# Designing a minibinder against L-xylulose reductase

Target, L-xylulose reductase: MEISFKGKRILVTGAGQGIGRGIAVELWRAGANIVALSRTRSHLETLQSEYPSIDIVDVDIADWQKTREVVESLGHFDALVNNAAIAICEPFLECSASSFDKTFDVNVKAVLNISQIVARKMVENKTAGAIVNISSQASKAALKDHAIYSASKGALDALTRVMAMELGPHGIRVNCVNPTVILTEMAKAGGWNDPERGKDMKSKIPLGRFGEVSEVVNAVVFLLSEKSSMITGVELPIDGGFLAT

Starting binder: MTEKEKLAEKYAKYVDENIDENGGELTPEQKKAYLEALKRVTLGDEESLTPEQKKLYDRVSMEPMHF

In silico complex, binder last:
């Protein structure tokens, strides 16, 4: 199956490292004009040094008004990947209001904010579009110390369904993906590359391993492409079967 | 420096430069303690961690690595 984004302009958030960076690079390889957004300009600068034609924009998406100003200024997009997220792990009895507000500002409110701006221009220009939200298996499964994060990804799944329903009449598809643990460079550096670390979690994954960045990227590329033209409002696990058990 | 010690320094440096983007805010004291714990774990010396250090390490290593 050949997938091309030639002539398409795509916004990717959280694109400075990890899954988001992998998505931006692979969409660029497929011919897309990429705008890579994150709050850490130095990560974006390393990306642009490797791929000079990728446009970079730094903004902290927790800042509602600044984010609106920046994203409005970027013009029209044919697709959006909402990948920027934070995870603050706390035992349920120790969860703080500050952790809640910070997490929801990024994982939910910023997604609504950016998606509204991008989708409004798609509607005004009468162009078909696609949006993929990067959710998590944690939206559907209980994970220890993940109360706020799981709630935020559950909210993101619900937001995805409403966006798909309301934007469908305008030819705009909206889906999410729900990955398990993905072995990014940060995950490896944090110790998750150790075979003994994560053994219990891997034992609950039918495929017996964590995912690779490319395995998330492949699903996102498919969901953004015309090859998924009848797919909207789905929540696609990329979890090696974890949620099926 | 052994290969394992080089790896521990590499991981600690990478985490120090990148952890704040995807996780909760750590105090400078907490970040230092986490990076020390990460180095010990990378060296295979996790039994040297106090219960408090291990709790911090387990919590923090989950946060930015979830994605």
């Amino acid at each position: 199956m050949e997938i091309s984004f030639k002539g398409k302009r795509i916004l990717v958030t959280g694109a400075g490292q990890g899954i988001g960076r992998g998505i931006a690079v692979e969409l660029w390889r497929a011919g897309a004009n990429i705008v890579a957004l994150s709050r850490t300009r130095s990560h974006l600068e390393t990306l642009q040094s490797e791929y000079p034609s990728i446009d970079i924009v730094d903004v902290d998406i927790a800042d509602w008004q600044k984010t609106r100003e920046v994203v409005e200024s970027l013009g029209h997009f044919d697709a959006l990947v909402n990948n920027a997220a934070i995870a603050i792990c706390e035992p349920f009895l120790e969860c703080s209001a500050s952790s809640f507000d910070k997490t929801f500002d990024v994982n939910v409110k910023a997604v609504l904010n950016i998606s509204q701006i991008v989708a409004r221009k798609m509607v005004e220009n009468k162009t078909a579009g696609a949006i993929v939200n990067i959710s998590s298996q944690a939206s559907k499964a209980a994970l220890k110390d993940h109360a706020i994060y799981s709630a935020s990804k559950g909210a993101l799944d619900a937001l995805t369904r409403v966006m798909a329903m309301e934007l469908g009449p305008h030819g705009i598809r909206v889906n999410c993906v729900n990955p398990t643990v993905i072995l990014t460079e940060m995950a490896k550096a944090g110790g998750w590359n150790d075979p003994e670390r994560g053994k219990d979690m891997k034992s609950k994954i039918p495929l017996g391993r964590f995912g690779e960045v490319s395995e998330v990227v492949n699903a996102v590329v498919f969901l953004l492409s015309e090859k998924s033209s009848m797919i909207t409002g789905v929540e696609l696990p990329i979890d090696g079967g974890f949620l099926a058990t | 420096m052994t290969e394992k010690e080089k790896l521990a320094e590499k991981y600690a440096k990478y985490v120090d430069e990148n952890i704040d983007e995807n996780g909760g805010e750590l105090t400078p004291e907490q970040k230092k303690a986490y990076l020390e714990a990460l180095k010990r774990v990378t060296l295979g010396d996790e039994e040297s961690l106090t219960p408090e250090q291990k709790k911090l390490y387990d919590r923090v290593s989950m946060e930015p690595m979830h994605f």

The structures and binding effects described here, however plausible, are computed rather than measured.

## 1. N22L and P64M

What happens when the binder takes N22L in helix 1 and P64M in helix 3?

The mutant ranks far better and becomes the parent sequence, the base for further edits. L22 gives up asparagine's hydrogen bonds to target Q17 and A85, but keeps a backbone bond to target A87 and rests against target M186. M64 extends proline's contact with that same M186 to target A189 and G190. Both edits plausibly bury more nonpolar surface, though their contributions cannot be separated.

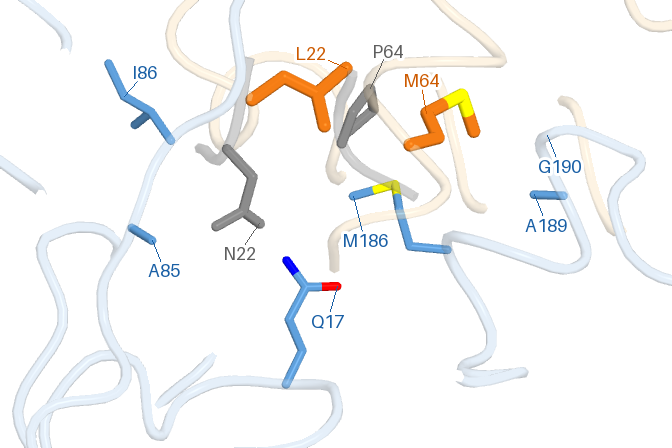
N22L and P64M near target Q17, M186, A189 and G190, with old side chains gray, new ones orange and target residues blue. Throughout, dashed lines are the polar contacts of just the one model drawn; the description keeps to bonds found in a majority of the models.

## 2. E25D, E63Q and H66T

How does the loop edit E25D fare alongside E63Q and H66T in helix 3?

The predicted effect is positive, and all three enter the parent sequence. D25 forms a salt bridge with target K102, which glutamate only grazed. Q63 keeps a hydrogen bond to the target backbone at C89 and adds one at A87, perhaps because an amide can donate as well as accept. The smaller T66 preserves histidine's contacts with target A87, H146 and Y149.

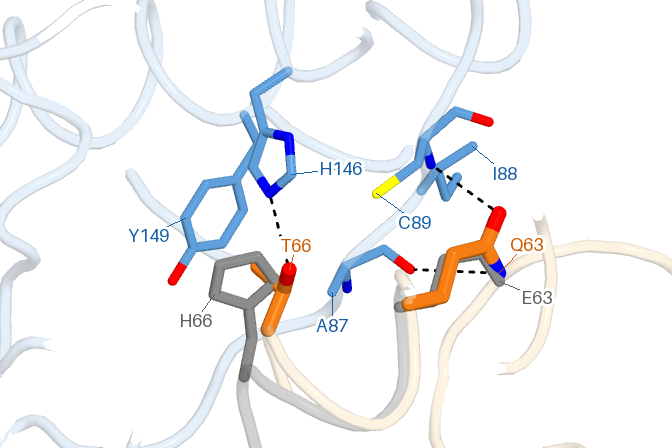
H66T and E63Q beside target A87, I88, C89, H146 and Y149.

## 3. E21S and Q63M

What follows from shortening a helix 1 residue with E21S and removing a helix 3 amide with Q63M?

The pair is predicted to be very damaging. S21 trades contacts with target R39, T40 and H43 for a hydrogen bond to target Q17. M63 still lies along the target's A87–C89 loop but cannot replace glutamine's bonds to its backbone, which may leave polar groups unsatisfied.

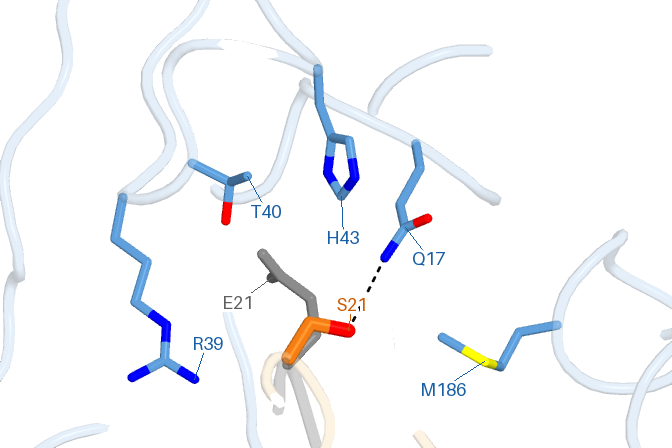
E21S with target Q17, R39, T40 and H43.

## 4. E17D and L56F

Do E17D in helix 1 and L56F in helix 3 make a difference?

They are predicted to be tolerated, with no clear gain, so the parent sequence stays. D17 only brushes target H43, and binder position 56 has no lasting contact with either side chain. Both probably lie too far out to matter much.

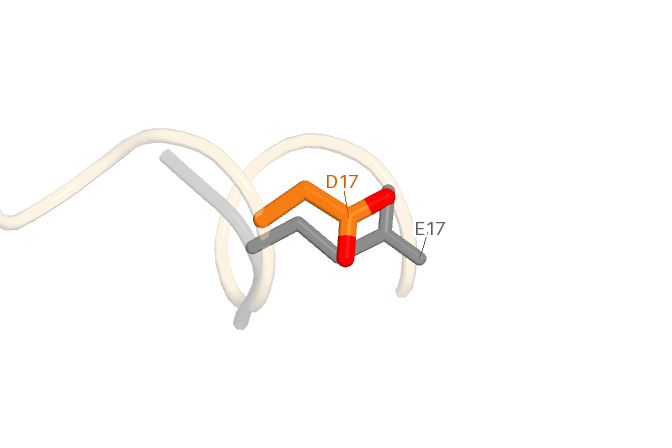
E17D, with no target residue near enough to be drawn.

## 5. Y14F and V41M

What comes of combining Y14F in helix 1 with V41M in helix 2?

This mutant ranks about the same and is not kept. Without a hydroxyl, F14 loses the hydrogen bond to target Q17, yet its ring still covers target E185, M186 and A189. Binder position 41 stays off the interface, so the lost bond appears dispensable.

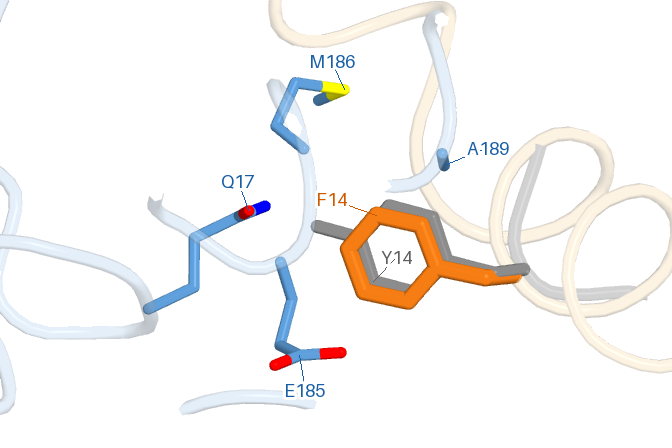
Y14F beside target Q17, E185, M186 and A189.

## 6. Y14V, T66M and F67W

What if Y14V shrinks a helix 1 residue while T66M and F67W enlarge the binder's C-terminal end?

The mutant ranks worse. V14 keeps tyrosine's packing partners but not its bond to target Q17. M66 reaches target C89 while losing threonine's hydrogen bond to target H146, and W67 adds contact with target Q17. The extra bulk may not repay the loss of the threonine hydroxyl or the tyrosine ring.

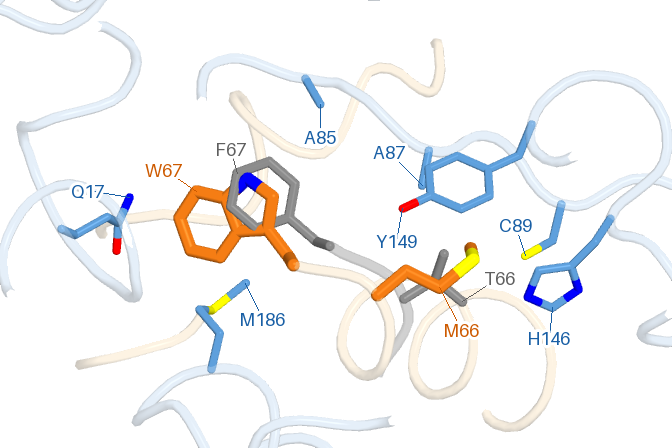
T66M and F67W among target Q17, C89, H146, Y149 and M186.

## 7. Y11A and L22I

How does the design respond to Y11A and L22I, both in helix 1?

The predicted effect is negative. Y11 lay against target K188 and A189, whereas alanine scarcely reaches the latter. I22 retains leucine's contacts and adds packing against target A87. The missing ring is a likely cost, although isoleucine's branching near the backbone could also strain the helix.

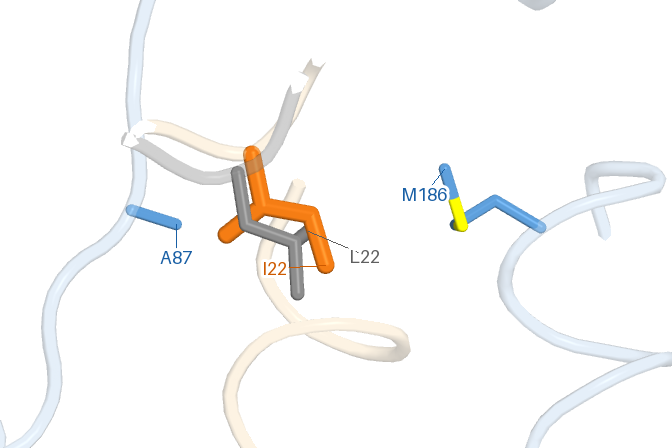
L22I next to target A87 and M186.

## 8. Y14R, M62I and M65W

Where does a mutant with Y14R in helix 1 and M62I and M65W in helix 3 stand?

It ranks far worse than the parent sequence. R14 loses touch with target Q17 and A189, and I62 leaves target C89 and H146 for W192. W65 adds target H146 to methionine's partners, target V181, W192 and M201, and may crowd that nonpolar site. Helix 1 also loses hydrogen bonds to target R39, T40 and H43, suggesting a wider shift.

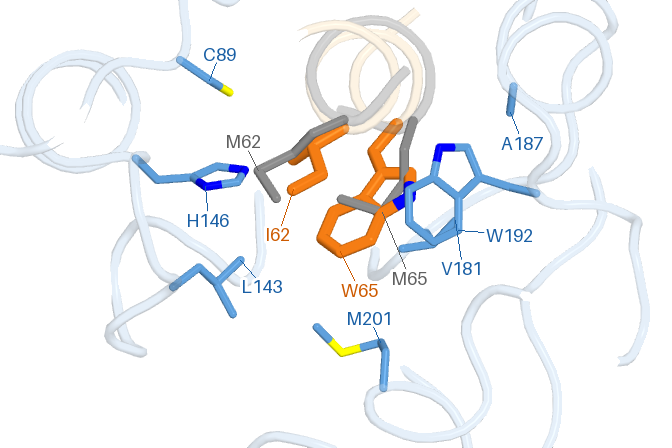
M65W and M62I among target C89, H146, V181, W192 and M201.

## 9. E21H and T66S

What do E21H in helix 1 and T66S in helix 3 do together?

Their predicted effect is strongly negative. H21 still bonds to target T40 but lets go of its neighbors R39 and H43. S66 retains only target Y149, losing A87 and H146. Serine has threonine's hydroxyl without its methyl, so that methyl may help seat the residue, though either edit could be responsible.

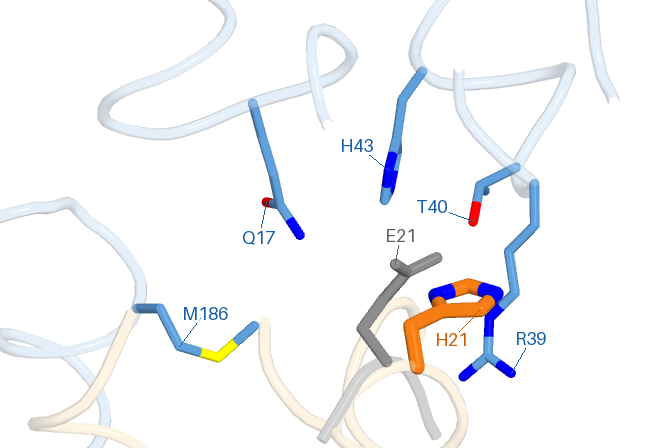
E21H near target R39, T40 and H43.

## 10. G24V and M62K

How do G24V, in the loop after helix 1, and M62K in helix 3 affect the ranking?

The mutant ranks worse. K62 keeps methionine's contacts with target C89 and H146 and gains a salt bridge to target D145, while V24 loses a faint contact with target I88. The bridge may not offset the cost of stripping water from lysine, or the loop may need glycine's flexibility.

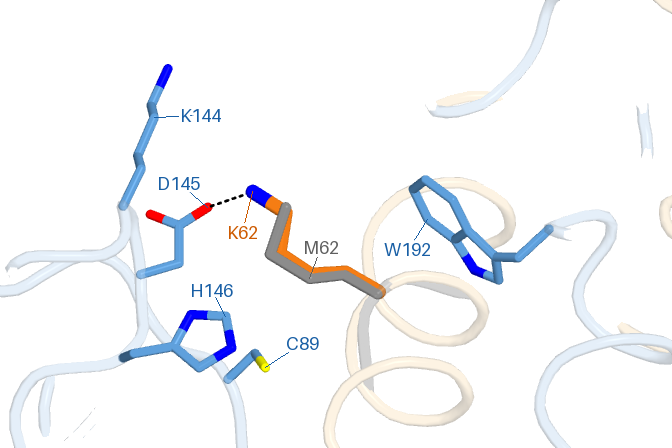
M62K beside target C89, D145 and H146.

## 11. L22Y and D58F

What happens when L22Y and D58F add aromatic rings to helices 1 and 3?

The combination is predicted to be damaging. Y22 bonds to target Q17 and still meets target M186, but the backbone bond to target A87 disappears, possibly because the ring displaces the main chain. F58 loses aspartate's marginal contact with target R197 and finds no replacement.

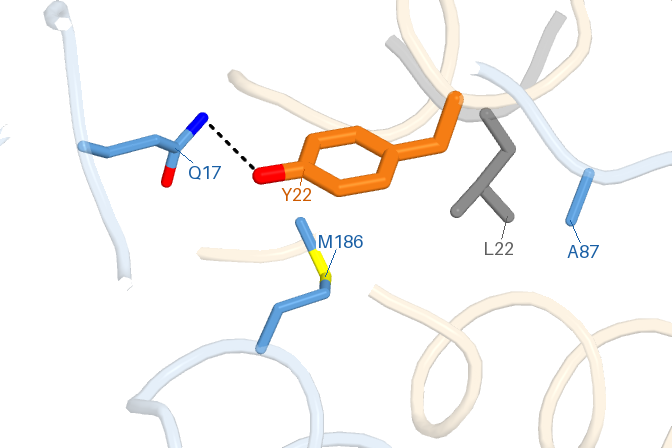
L22Y with target Q17, A87 and M186.

## 12. Y14F and T42V

How does Y14F fare when its helix 2 partner is T42V?

This pair is predicted to be advantageous, and both edits join the parent sequence. F14 rests on target E185 and M186, without tyrosine's contacts to target Q17 and A189. Neither T42 nor V42 steadily touches the target, so contacts do not explain the gain. Since Y14F was neutral alongside V41M, T42V may be helping, perhaps within the binder's own fold.

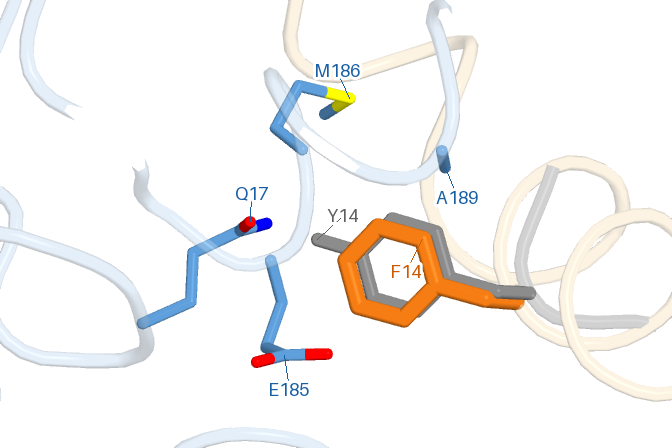
Y14F near target Q17, E185, M186 and A189.

## 13. Y57T and Q63F

What if helix 3 gives up one ring through Y57T and acquires another through Q63F?

The mutant ranks far worse. Y57 bonded to the backbone of target G190 and leaned on target R197, and T57 reaches neither. F63 touches only A87 of the target's A87–C89 loop and makes no hydrogen bonds there. As with Q63M, a nonpolar side chain seems poorly matched to this stretch of backbone.

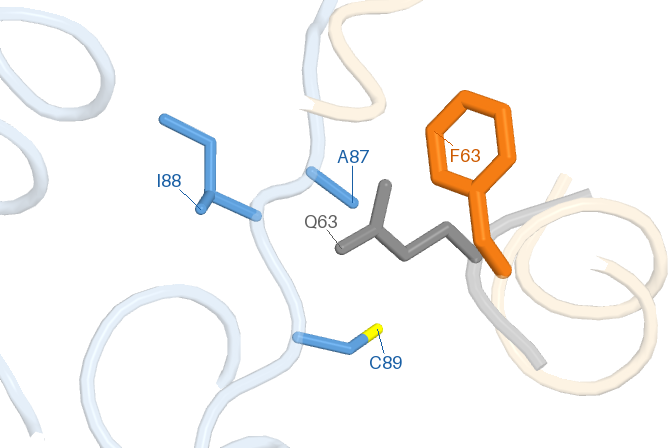
Q63F alongside target A87, I88 and C89.

## 14. E21T, L38F and T66M

What results from one edit in each helix, E21T, L38F and T66M?

The predicted effect is sharply negative. T21 loses glutamate's bond to target T40 and its contact with target H43. M66 again gains target C89 while giving up the bond to target H146. F38 meets target A189 more fully than leucine did, but apparently cannot make up for these polar losses.

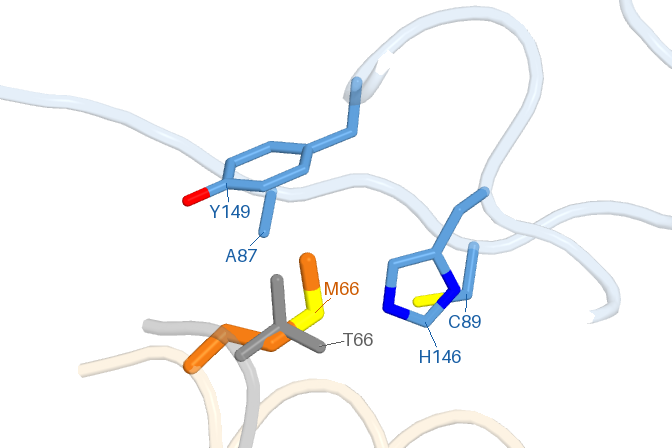
T66M among target A87, C89, H146 and Y149.

## 15. L22E and M62L

How does the binder take L22E in helix 1 with M62L in helix 3?

These edits are predicted to be highly damaging. The contacts offer little explanation: L62 still meets target C89 and H146, and E22 keeps leucine's partners while adding a bond to target Q17. One possibility is that partly burying a charge beside target M186 is costly.

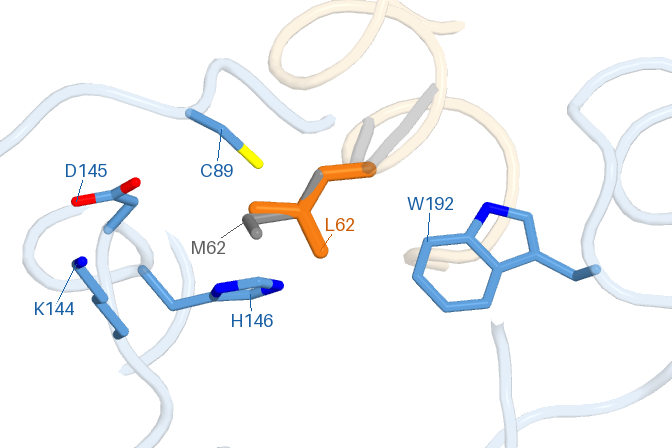
M62L near target C89, H146 and W192.

## 16. E21D and L22P

What is the effect of the adjacent helix 1 edits E21D and L22P?

The mutant ranks worse. D21 leaves target H43 but forms hydrogen bonds with target Q17, R39 and T40. P22 touches target Q17, losing both the backbone bond to target A87 and the contact with target M186. Proline has no backbone NH and tends to distort helices, which may outweigh aspartate's new bonds.

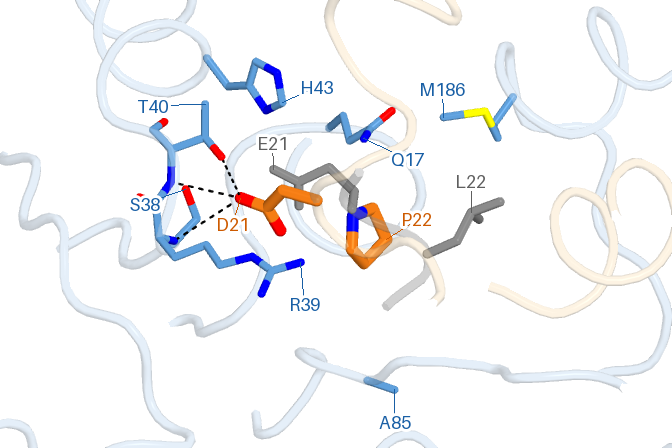
E21D and L22P with target Q17, R39, T40, H43 and M186.

## 17. Y57Q and F67G

Where do Y57Q in helix 3 and F67G at the C-terminus leave the design?

It ranks far worse. Q57 hardly reaches target R197 and loses the bond to target G190, while G67 has no side chain to cover target M186. Binder S61 and Q63 also lose bonds to the target backbone, so the rings may help hold their neighbors in place.

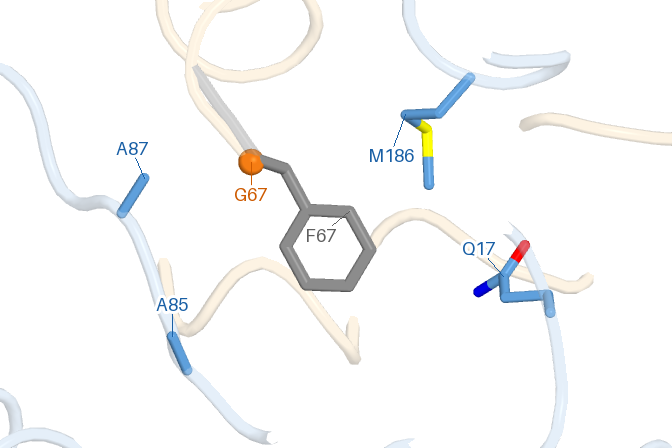
F67G near target Q17, A85, A87 and M186.

## 18. E17R and Y57F

What happens when E17R reverses a charge in helix 1 and Y57F removes a hydroxyl in helix 3?

The predicted effect is negative, and the parent sequence stands. R17, like glutamate, only skims target H43. F57 still leans on target R197 but cannot bond to the backbone of target G190. That points to a useful hydroxyl, although the charge reversal may contribute.

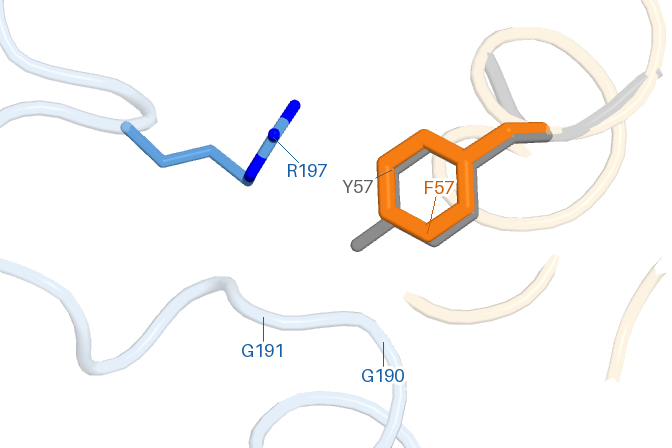
Y57F beside target G190, G191 and R197.

## The final design and what the target wants

The best design overall carries N22L, P64M, E25D, E63Q, H66T, Y14F and T42V. It ranks far better than the start, and its interface is predicted with confidence.

Final binder: MTEKEKLAEKYAKFVDENIDELGGDLTPEQKKAYLEALKRVVLGDEESLTPEQKKLYDRVSMQMMTF

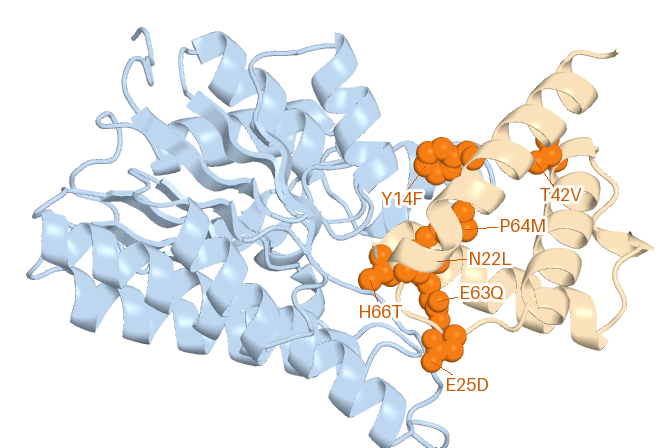
The whole final complex, with the target pale blue, the binder pale orange and side chains that differ from the start as orange spheres.

Because the edits came in groups, preferences at single positions are inferences. The predictions favor nonpolar cover around target M186, supplied by binder F14, L22, M64 and F67. Binder Y11 extends it over target K188 and A189, while flexible methionines fit at binder positions 62, against target C89 and H146, and 65, against target V181, W192 and M201.

They also favor well-placed polar groups: binder E21 at target T40, D25 at target K102, the Y57 hydroxyl at target G190, the Q63 amide along target A87–C89, and T66 at target H146. Binder position 22 does best as a leucine whose backbone pairs with target A87.

The predictions argue against charge, proline or an aromatic ring at binder position 22, nonpolar replacements at 63 and 66, and stripping the rings from 11, 57 or 67. They favor preserving this fit over adding an extra hydrogen bond or salt bridge at its expense.